The surface covered by this nanobody was a stretch of strands and adjoining loops on a DUF995 domain-containing protein from Pseudomonadota. It offered exposed backbone, a tyrosine ring and a scattering of charged side chains.

Target sequence: MLYARNAIFIALFTATSVLAQGGVPQAPVNLKEAEAKGLQRLSVEDLKAFIPGTHEVKGTTGKSTKYFKPDGGFERKGFKDFTGSWRFEEGKNAYCLDVYKKKGLNKTCFAVFRAPEGNYYFDYDLENGFYSHTWTPAKAE

Starting nanobody: QVQLQESGGGLVQAGGSLRLSCAASGSLSSLYRMGWYRQAPGKQREFVAISTPGLTLYAGSVKGRFTISRDNAKNTVYLQMNSLEPEDTAVYYCNVISYGSEYWGQGTQVTVSA

This is the structural model for those sequences.
């Protein structure tokens, strides 16, 4: 019986519990932290492979779904719902959303950063910085 | 690729009306958003109006004076501009979004004289 490893088992259990509960990476607070964590910014070519389709989005307190429709329509469901349109902004290696408002459009453009391990992605609002949510690749069809 | 052809610009006196048209052609599988932007000399291009499935939006400065409409069978969007003011003088650009791509027309000049 290998009780000589009780301290290792307790430490492993503690470390395993922390890792299991903290498995979803947190968004960086700024570009300096993103660089330090080894996040890679997607090129527009990468965005063209990544963006179309339906994505699961996870925050610390909830889930939502982003729908990037083939016709150029955009929807988000599960947080405050909204509709709009999406497009690539090739000159900035970004994509843009126009969120429909009562008296016009709210345009927001994003870079997307990928975590170095796994399939976790973060929106970087070009004007306002990182959002706290993570999202994964579009569901396979 | 989508090609856009604007028409209907010109010179008009204040209080007058014009109707702009924009016909989309080319590799058209689905046109989600069709609309109009404008750019006055020395200013940035600004939103005027858009039409999407189930939603029509106007810039506050033109609401009540301008009306956007679309003919999906012809892939054409229209802008009826009434009660024109000198401040409406600009190059008006047709804009279309389809399949994550954005397309622009060459622009048509609208000049409103006092």
């Amino acid at each position: 019986m290998l009780y000589a490893r009780n301290a290792i088992f307790i430490a492993l259990f503690t470390a395993t519990s922390v890792l299991a509960q903290g498995g979803v990476p947190q968004a960086p607070v700024n570009l300096k932290e993103a660089e330090a964590k080894g996040l890679q910014r997607l090129s527009v070519e990468d965005l063209k492979a990544f963006i179309p389709g339906t994505h699961e989005v996870k925050g610390t307190t909830g889930k939502s779904t982003k729908y990037f429709k083939p016709d150029g329509g955009f929807e988000r469901k599960g947080f405050k719902d909204f509709t709009g349109s999406w497009r690539f902004e090739e000159g900035k290696n970004a994509y843009c959303l126009d969120v429909y408002k009562k008296k016009g459009l709210n345009k927001t453009c994003f870079a997307v950063f990928r975590a170095p391990e796994g399939n976790y992605y973060f929106d970087y609002d070009l004007e306002n910085g990182f959002y706290s949510h993570t999202w994964t690749p579009a569901k396979a069809e | 690729q989508v090609q856009l052809q604007e028409s209907g610009g010109g010179l008009v006196q204040a209080g007058g009306s014009l109707r702009l048209s924009c016909a989309a052609s080319g590799s058209l599988s689905s046109l989600y958003r069709m609309g109009w932007y404008r750019q006055a000399p020395g200013k940035q291009r600004e939103f005027v109006a858009i039409s999407t499935p189930g939603l029509t939006l106007y810039a506050g400065s033109v609401k009540g004076r301008f009306t956007i409409s679309r003919d999906n069978a012809k892939n054409t969007v229209y802008l009826q501009m009434n009660s024109l003011e000198p401040e409406d003088t600009a190059v008006y650009y047709c804009n279309v979004i389809s399949y994550g791509s954005e397309y622009w027309g060459q622009g048509t000049q609208v000049t409103v004289s006092a």

Every structure and binding outcome here came from computation, and none was measured. Numbering runs sequentially along each chain, without an antibody scheme.

At the start, the nanobody's CDR1 lay near the target's Asp71, CDR2 gathered around Tyr100, and CDR3 reached from Pro70 to Phe88. Each mutant was compared with its parent, the best design so far. All substitutions were in the nanobody.

## Ser98Glu

We begin in CDR3, where Ser98 only grazed the target's Asp71. With Ser98Glu, predicted binding was reduced. No reliable pose emerged, perhaps because the new carboxylate repelled the aspartate.

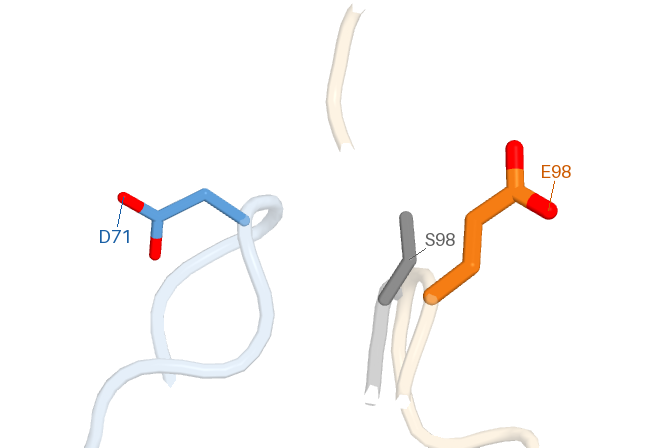
Ser98Glu near Asp71, with the old side chain gray, the new one orange and target residues blue. The close-ups each come from a single predicted structure, whose polar contacts are dashed; the text goes by what most predictions agree on, which may be fewer bonds.

## Glu102Gln

Glu102, also in CDR3, packed against the target's Arg87 and formed a salt bridge with it, though near the like-charged Glu89. The Glu102Gln mutant ranked worse and could not be placed confidently. Glutamine keeps the shape but drops the charge, so the salt bridge probably mattered.

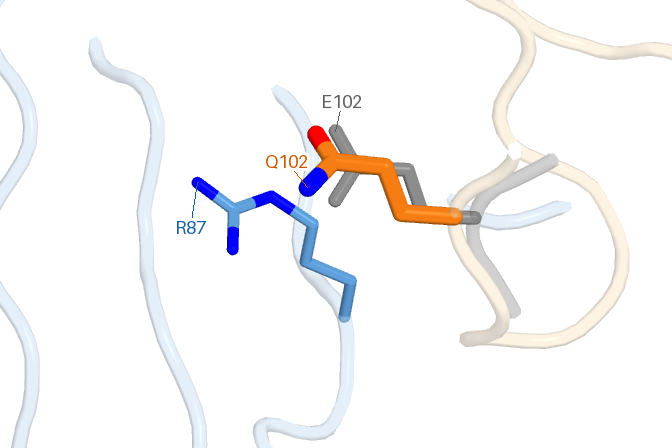
Glu102Gln beside the target's Arg87.

## Thr52Phe

Thr52Phe enlarged a CDR2 residue resting on the target's Tyr100. This was a poorer predicted binder, with an uncertain pose. The ring may have been too bulky for the space.

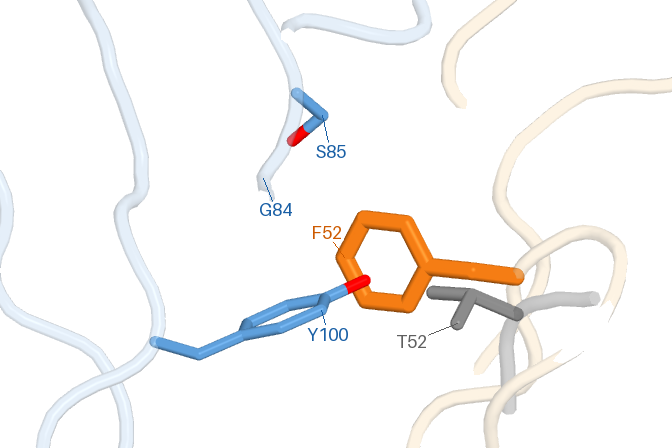
Thr52Phe with the target's Gly84, Ser85 and Tyr100.

## Arg33Lys and Ile97Phe

Arg33 in CDR1 hydrogen-bonded to the target's Ser85 and paired with Asp98, near the like-charged Arg87, on which CDR3's Ile97 packed. Together, Arg33Lys and Ile97Phe ranked worse. No dependable pose remained, and either lysine's shorter reach or phenylalanine's bulk could have been responsible.

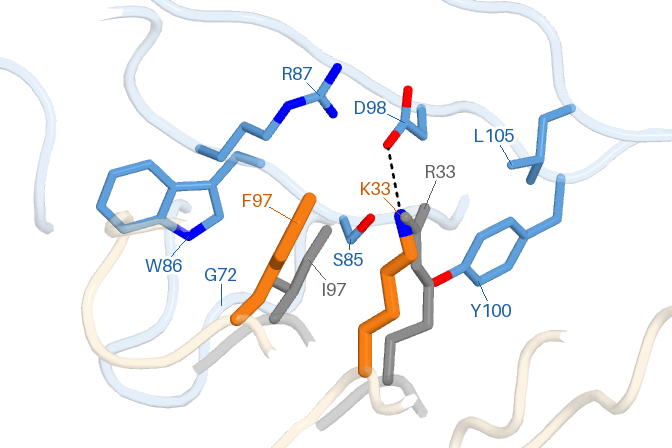
Arg33Lys and Ile97Phe near the target's Ser85, Arg87 and Asp98.

## Leu31Phe

Leu31 in CDR1 had no steady contact with the target. Leu31Phe improved predicted binding, and this mutant became the parent. Phenylalanine made no steady contact either, so the interface did not explain the gain.

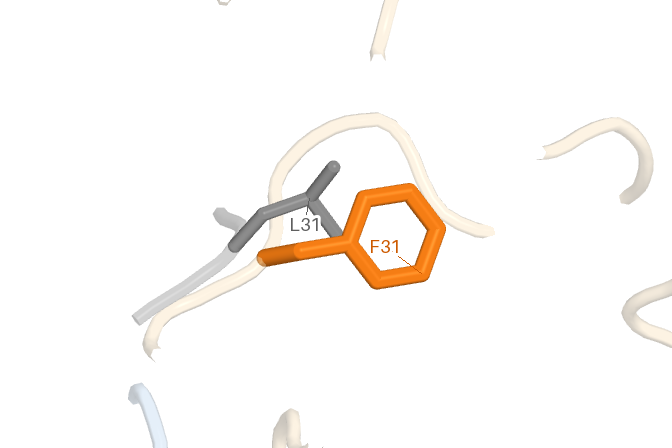
Leu31Phe, with no target residue close enough to draw.

## Leu55Ile, Thr56Ile, Ser98Tyr and Tyr99Lys

In CDR2, Leu55Ile changed a residue lying on the target's Tyr100, and Thr56Ile one without steady contact. In CDR3, Ser98Tyr replaced the serine skimming Asp71, while Tyr99Lys replaced a residue that packed on Pro70 and Asp71 and made a backbone hydrogen bond with the latter.

The combination was a better predicted binder, and all four substitutions were carried forward. Ile55 touched the target's Tyr100, Lys101 and Lys102, while Ile56 stayed clear. Tyr98 and Lys99 packed on Pro70, with Lys99 also bonding to it backbone to backbone. The nanobody's Tyr32 gained a backbone hydrogen bond with Asp71 but left Gly72, Arg33 lost its bond to Ser85, and Phe47 left Leu105. Better packing around Pro70 may have helped, but no substitution could be credited alone.

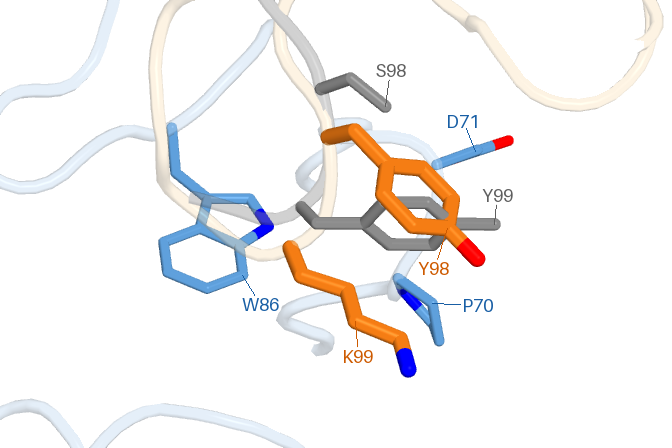
Ser98Tyr and Tyr99Lys with the target's Pro70, Asp71 and Trp86.

## Phe31Thr

Phe31 now just brushed the target's Asp71. Phe31Thr ranked far worse and gave no trustworthy pose. With phenylalanine ahead of both leucine and threonine, a large hydrophobic group here may have supported the shape of CDR1.

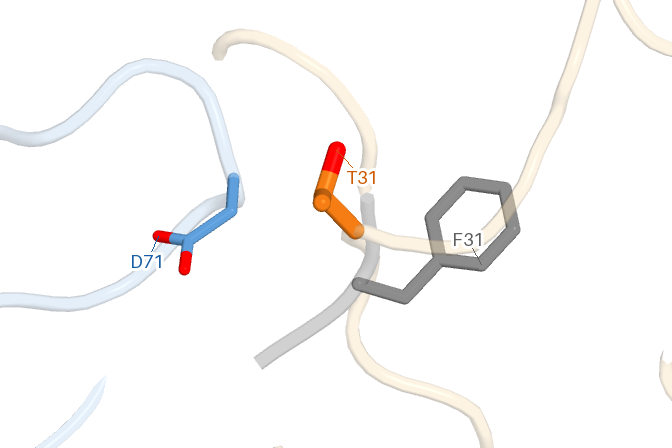
Phe31Thr near the target's Asp71.

## Leu57Val and Gly100Asp

Leu57 in CDR2 packed on the target's Tyr100, Gly104 and Leu105, and Gly100 in CDR3 shared a backbone hydrogen bond with Phe88. Predicted binding fell sharply with Leu57Val and Gly100Asp, and the pose was unresolved. Valine may have been too short, or aspartate may have strained a backbone conformation suited to glycine.

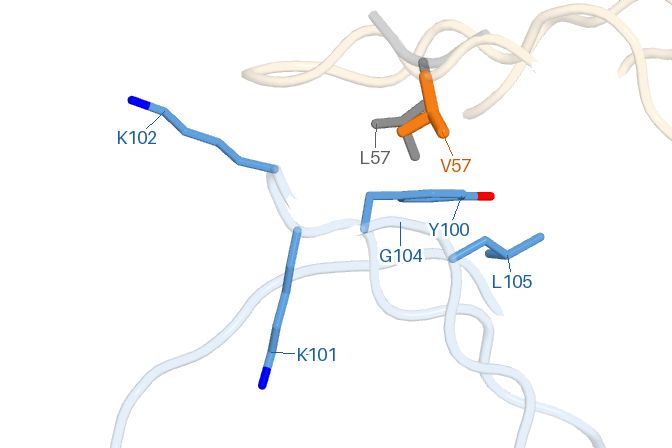
Leu57Val laid onto the parent's pose, near the target's Tyr100, Gly104 and Leu105.

## Met34Val and Ile97Leu

Met34Val altered a CDR1 residue without steady target contact, and Ile97Leu reshaped the side chain on the target's Arg87. The pair ranked better and became the new parent. Val34 made no steady contact, Leu97 still packed on Arg87, and the nanobody's Arg33 lost its salt bridge with Asp98. These contacts offered no clear reason for the gain.

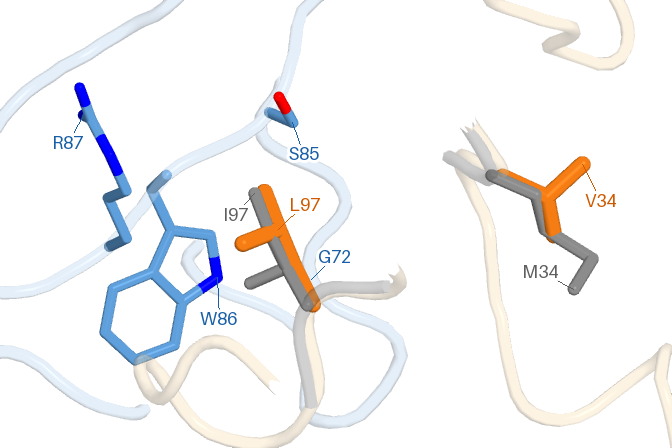
Met34Val and Ile97Leu with the target's Ser85, Trp86 and Arg87.

## Leu97Phe

Leu97Phe put a ring in place of the leucine lying against the target's Arg87. The result was a much poorer predicted binder. Phe97 touched both Ser85 and Arg87, and Tyr98 reached Asp71. The nanobody's Arg33 regained Asp98 but left Tyr100, on which it had packed in the parent. The ring may have displaced its neighbors, and the added contacts did not compensate.

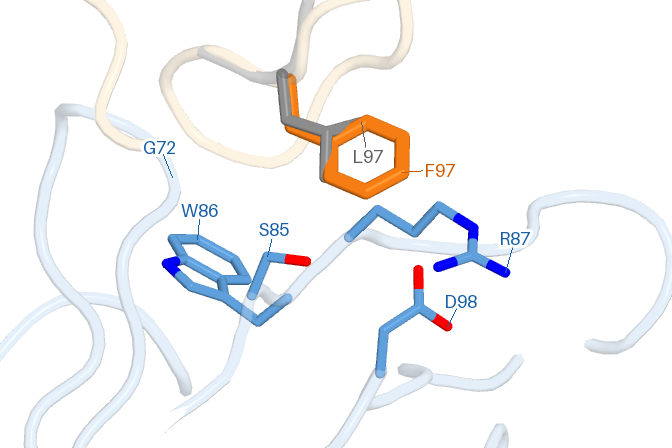
Leu97Phe with the target's Ser85, Arg87 and Asp98.

## Ser30Asn and Thr52Tyr

Ser30 in CDR1 lightly touched the target's Asp71, and Thr52 still sat on Tyr100. With Ser30Asn and Thr52Tyr, predicted binding was greatly reduced and no convincing pose was found. This echoed Thr52Phe and again suggested crowding, although asparagine may have contributed.

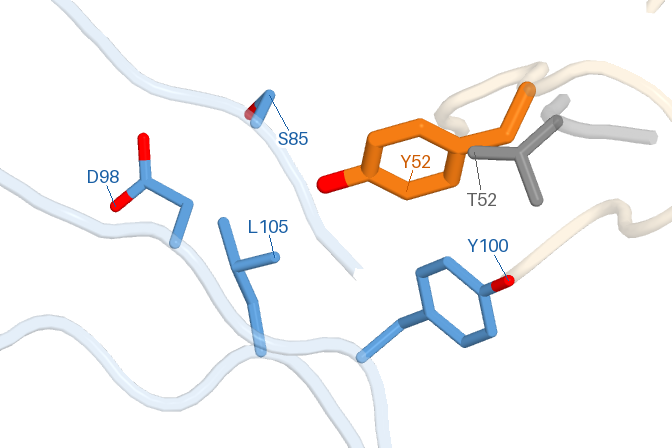
Thr52Tyr near the target's Ser85, Asp98, Tyr100 and Leu105.

## Ile50Pro

Ile50 was another CDR2 residue against the target's Tyr100. Ile50Pro ranked far worse, leaving the placement uncertain. Proline lacks a backbone amide hydrogen and may have distorted the strand supporting this loop.

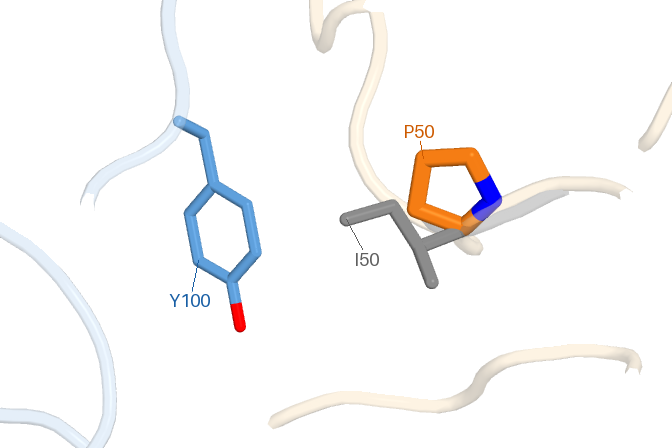
Ile50Pro laid onto the parent's pose, beside the target's Tyr100.

## Tyr32His, Arg33Ile, Leu57Met and Leu97His

Tyr32His changed the residue that packed on the target's Asp71 and Gly73 and bonded to Asp71's backbone. Arg33Ile and Leu57Met changed residues on Tyr100, with Leu57 also touching Gly104, and Leu97His changed the partner of Arg87. This mutant was a far poorer predicted binder and lacked a credible pose. So much changed at once that no single cause could be identified.

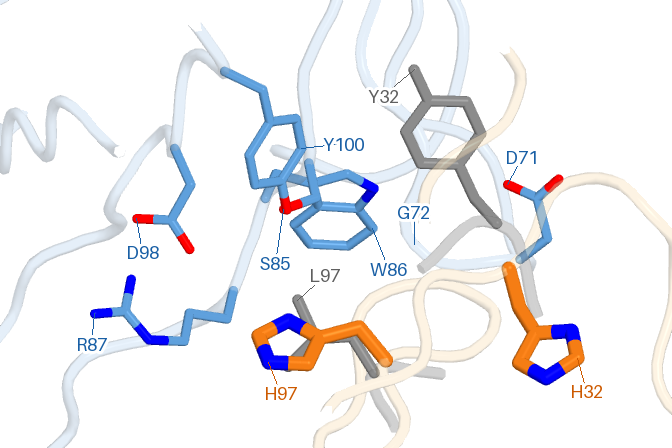
Tyr32His and Leu97His laid onto the parent's pose, near the target's Asp71 and Arg87.

## Leu57Trp

Leu57Trp enlarged the side chain spanning the target's Tyr100 and Gly104. Predicted binding dropped steeply. Trp57 packed on Gly104 and Leu105 but missed Tyr100, and the nanobody's Arg33 again traded Tyr100 for the Asp98 salt bridge. The indole probably disrupted the cluster around the tyrosine.

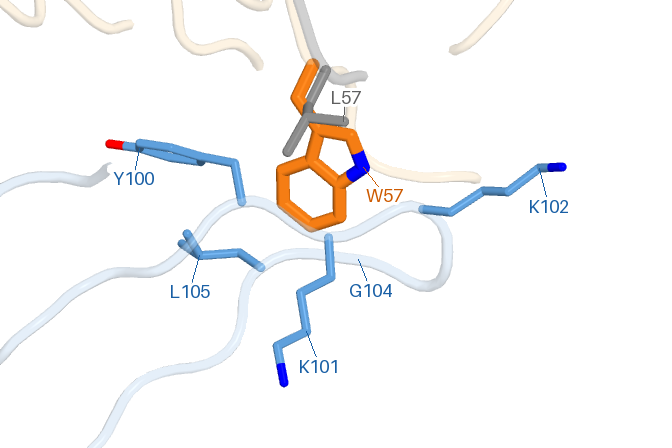
Leu57Trp with the target's Tyr100, Gly104 and Leu105.

## Tyr32Asp and Leu57Tyr

Tyr32Asp replaced the ring on the target's Asp71 and Gly73, while Leu57Tyr replaced the leucine on Tyr100 and Gly104. The mutant ranked far worse, and its pose could not be settled. Repulsion from Asp71, excess bulk at position 57, or both could have been the cause.

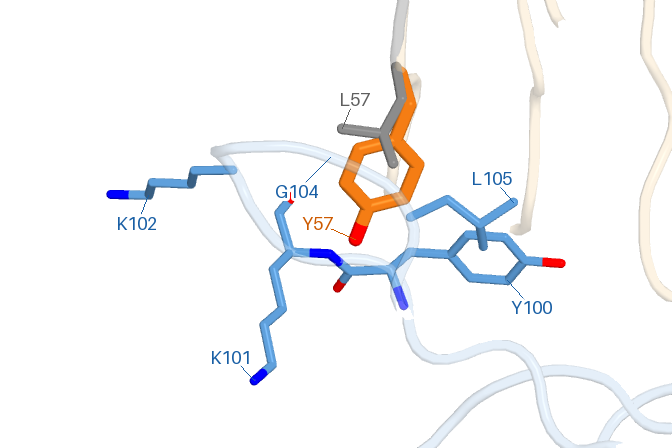
Leu57Tyr laid onto the parent's pose, near the target's Tyr100, Gly104 and Leu105.

## What the target wanted

The best design carried Leu31Phe, Met34Val, Leu55Ile, Thr56Ile, Ile97Leu, Ser98Tyr and Tyr99Lys. It was a far better predicted binder than the start, with a moderately confident interface.

Final nanobody: QVQLQESGGGLVQAGGSLRLSCAASGSLSSFYRVGWYRQAPGKQREFVAISTPGIILYAGSVKGRFTISRDNAKNTVYLQMNSLEPEDTAVYYCNVLYKGSEYWGQGTQVTVSA

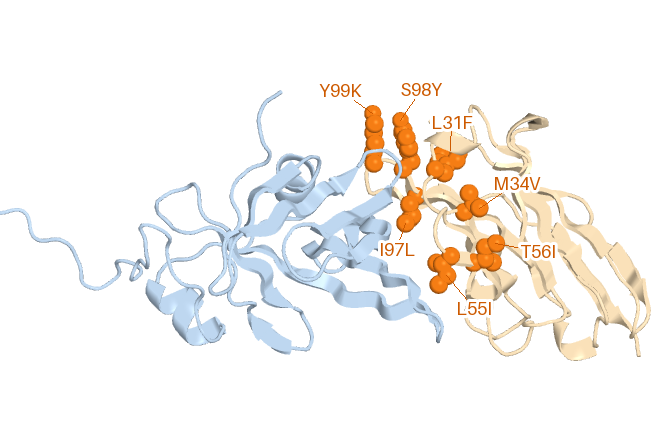
The final complex, with the target pale blue, the nanobody pale orange and side chains that differ from the start as orange spheres.

The predictions favored three anchors. Around the target's Tyr100, they favored compact, mostly aliphatic side chains, namely Ile50, Thr52, Ile55 and Leu57, joined by Arg33. At the target's Arg87, they favored aliphatic Leu97 and negatively charged Glu102, with the nanobody's Gly100 bonding to the backbone of neighboring Phe88. At the target's Pro70 and Asp71, they favored ring packing from Tyr32 and Tyr98 and backbone hydrogen bonds from Tyr32 and Lys99, with a large hydrophobic residue nearby at position 31. Several of these preferences rested only on combined substitutions.

The predictions disfavored aromatic rings at nanobody positions 52, 57 and 97, proline at 50, loss of the charge at 102, and acidic side chains near the target's Asp71. Arg33's salt bridge with the target's Asp98 appeared dispensable, whereas packing around Tyr100 seemed worth protecting.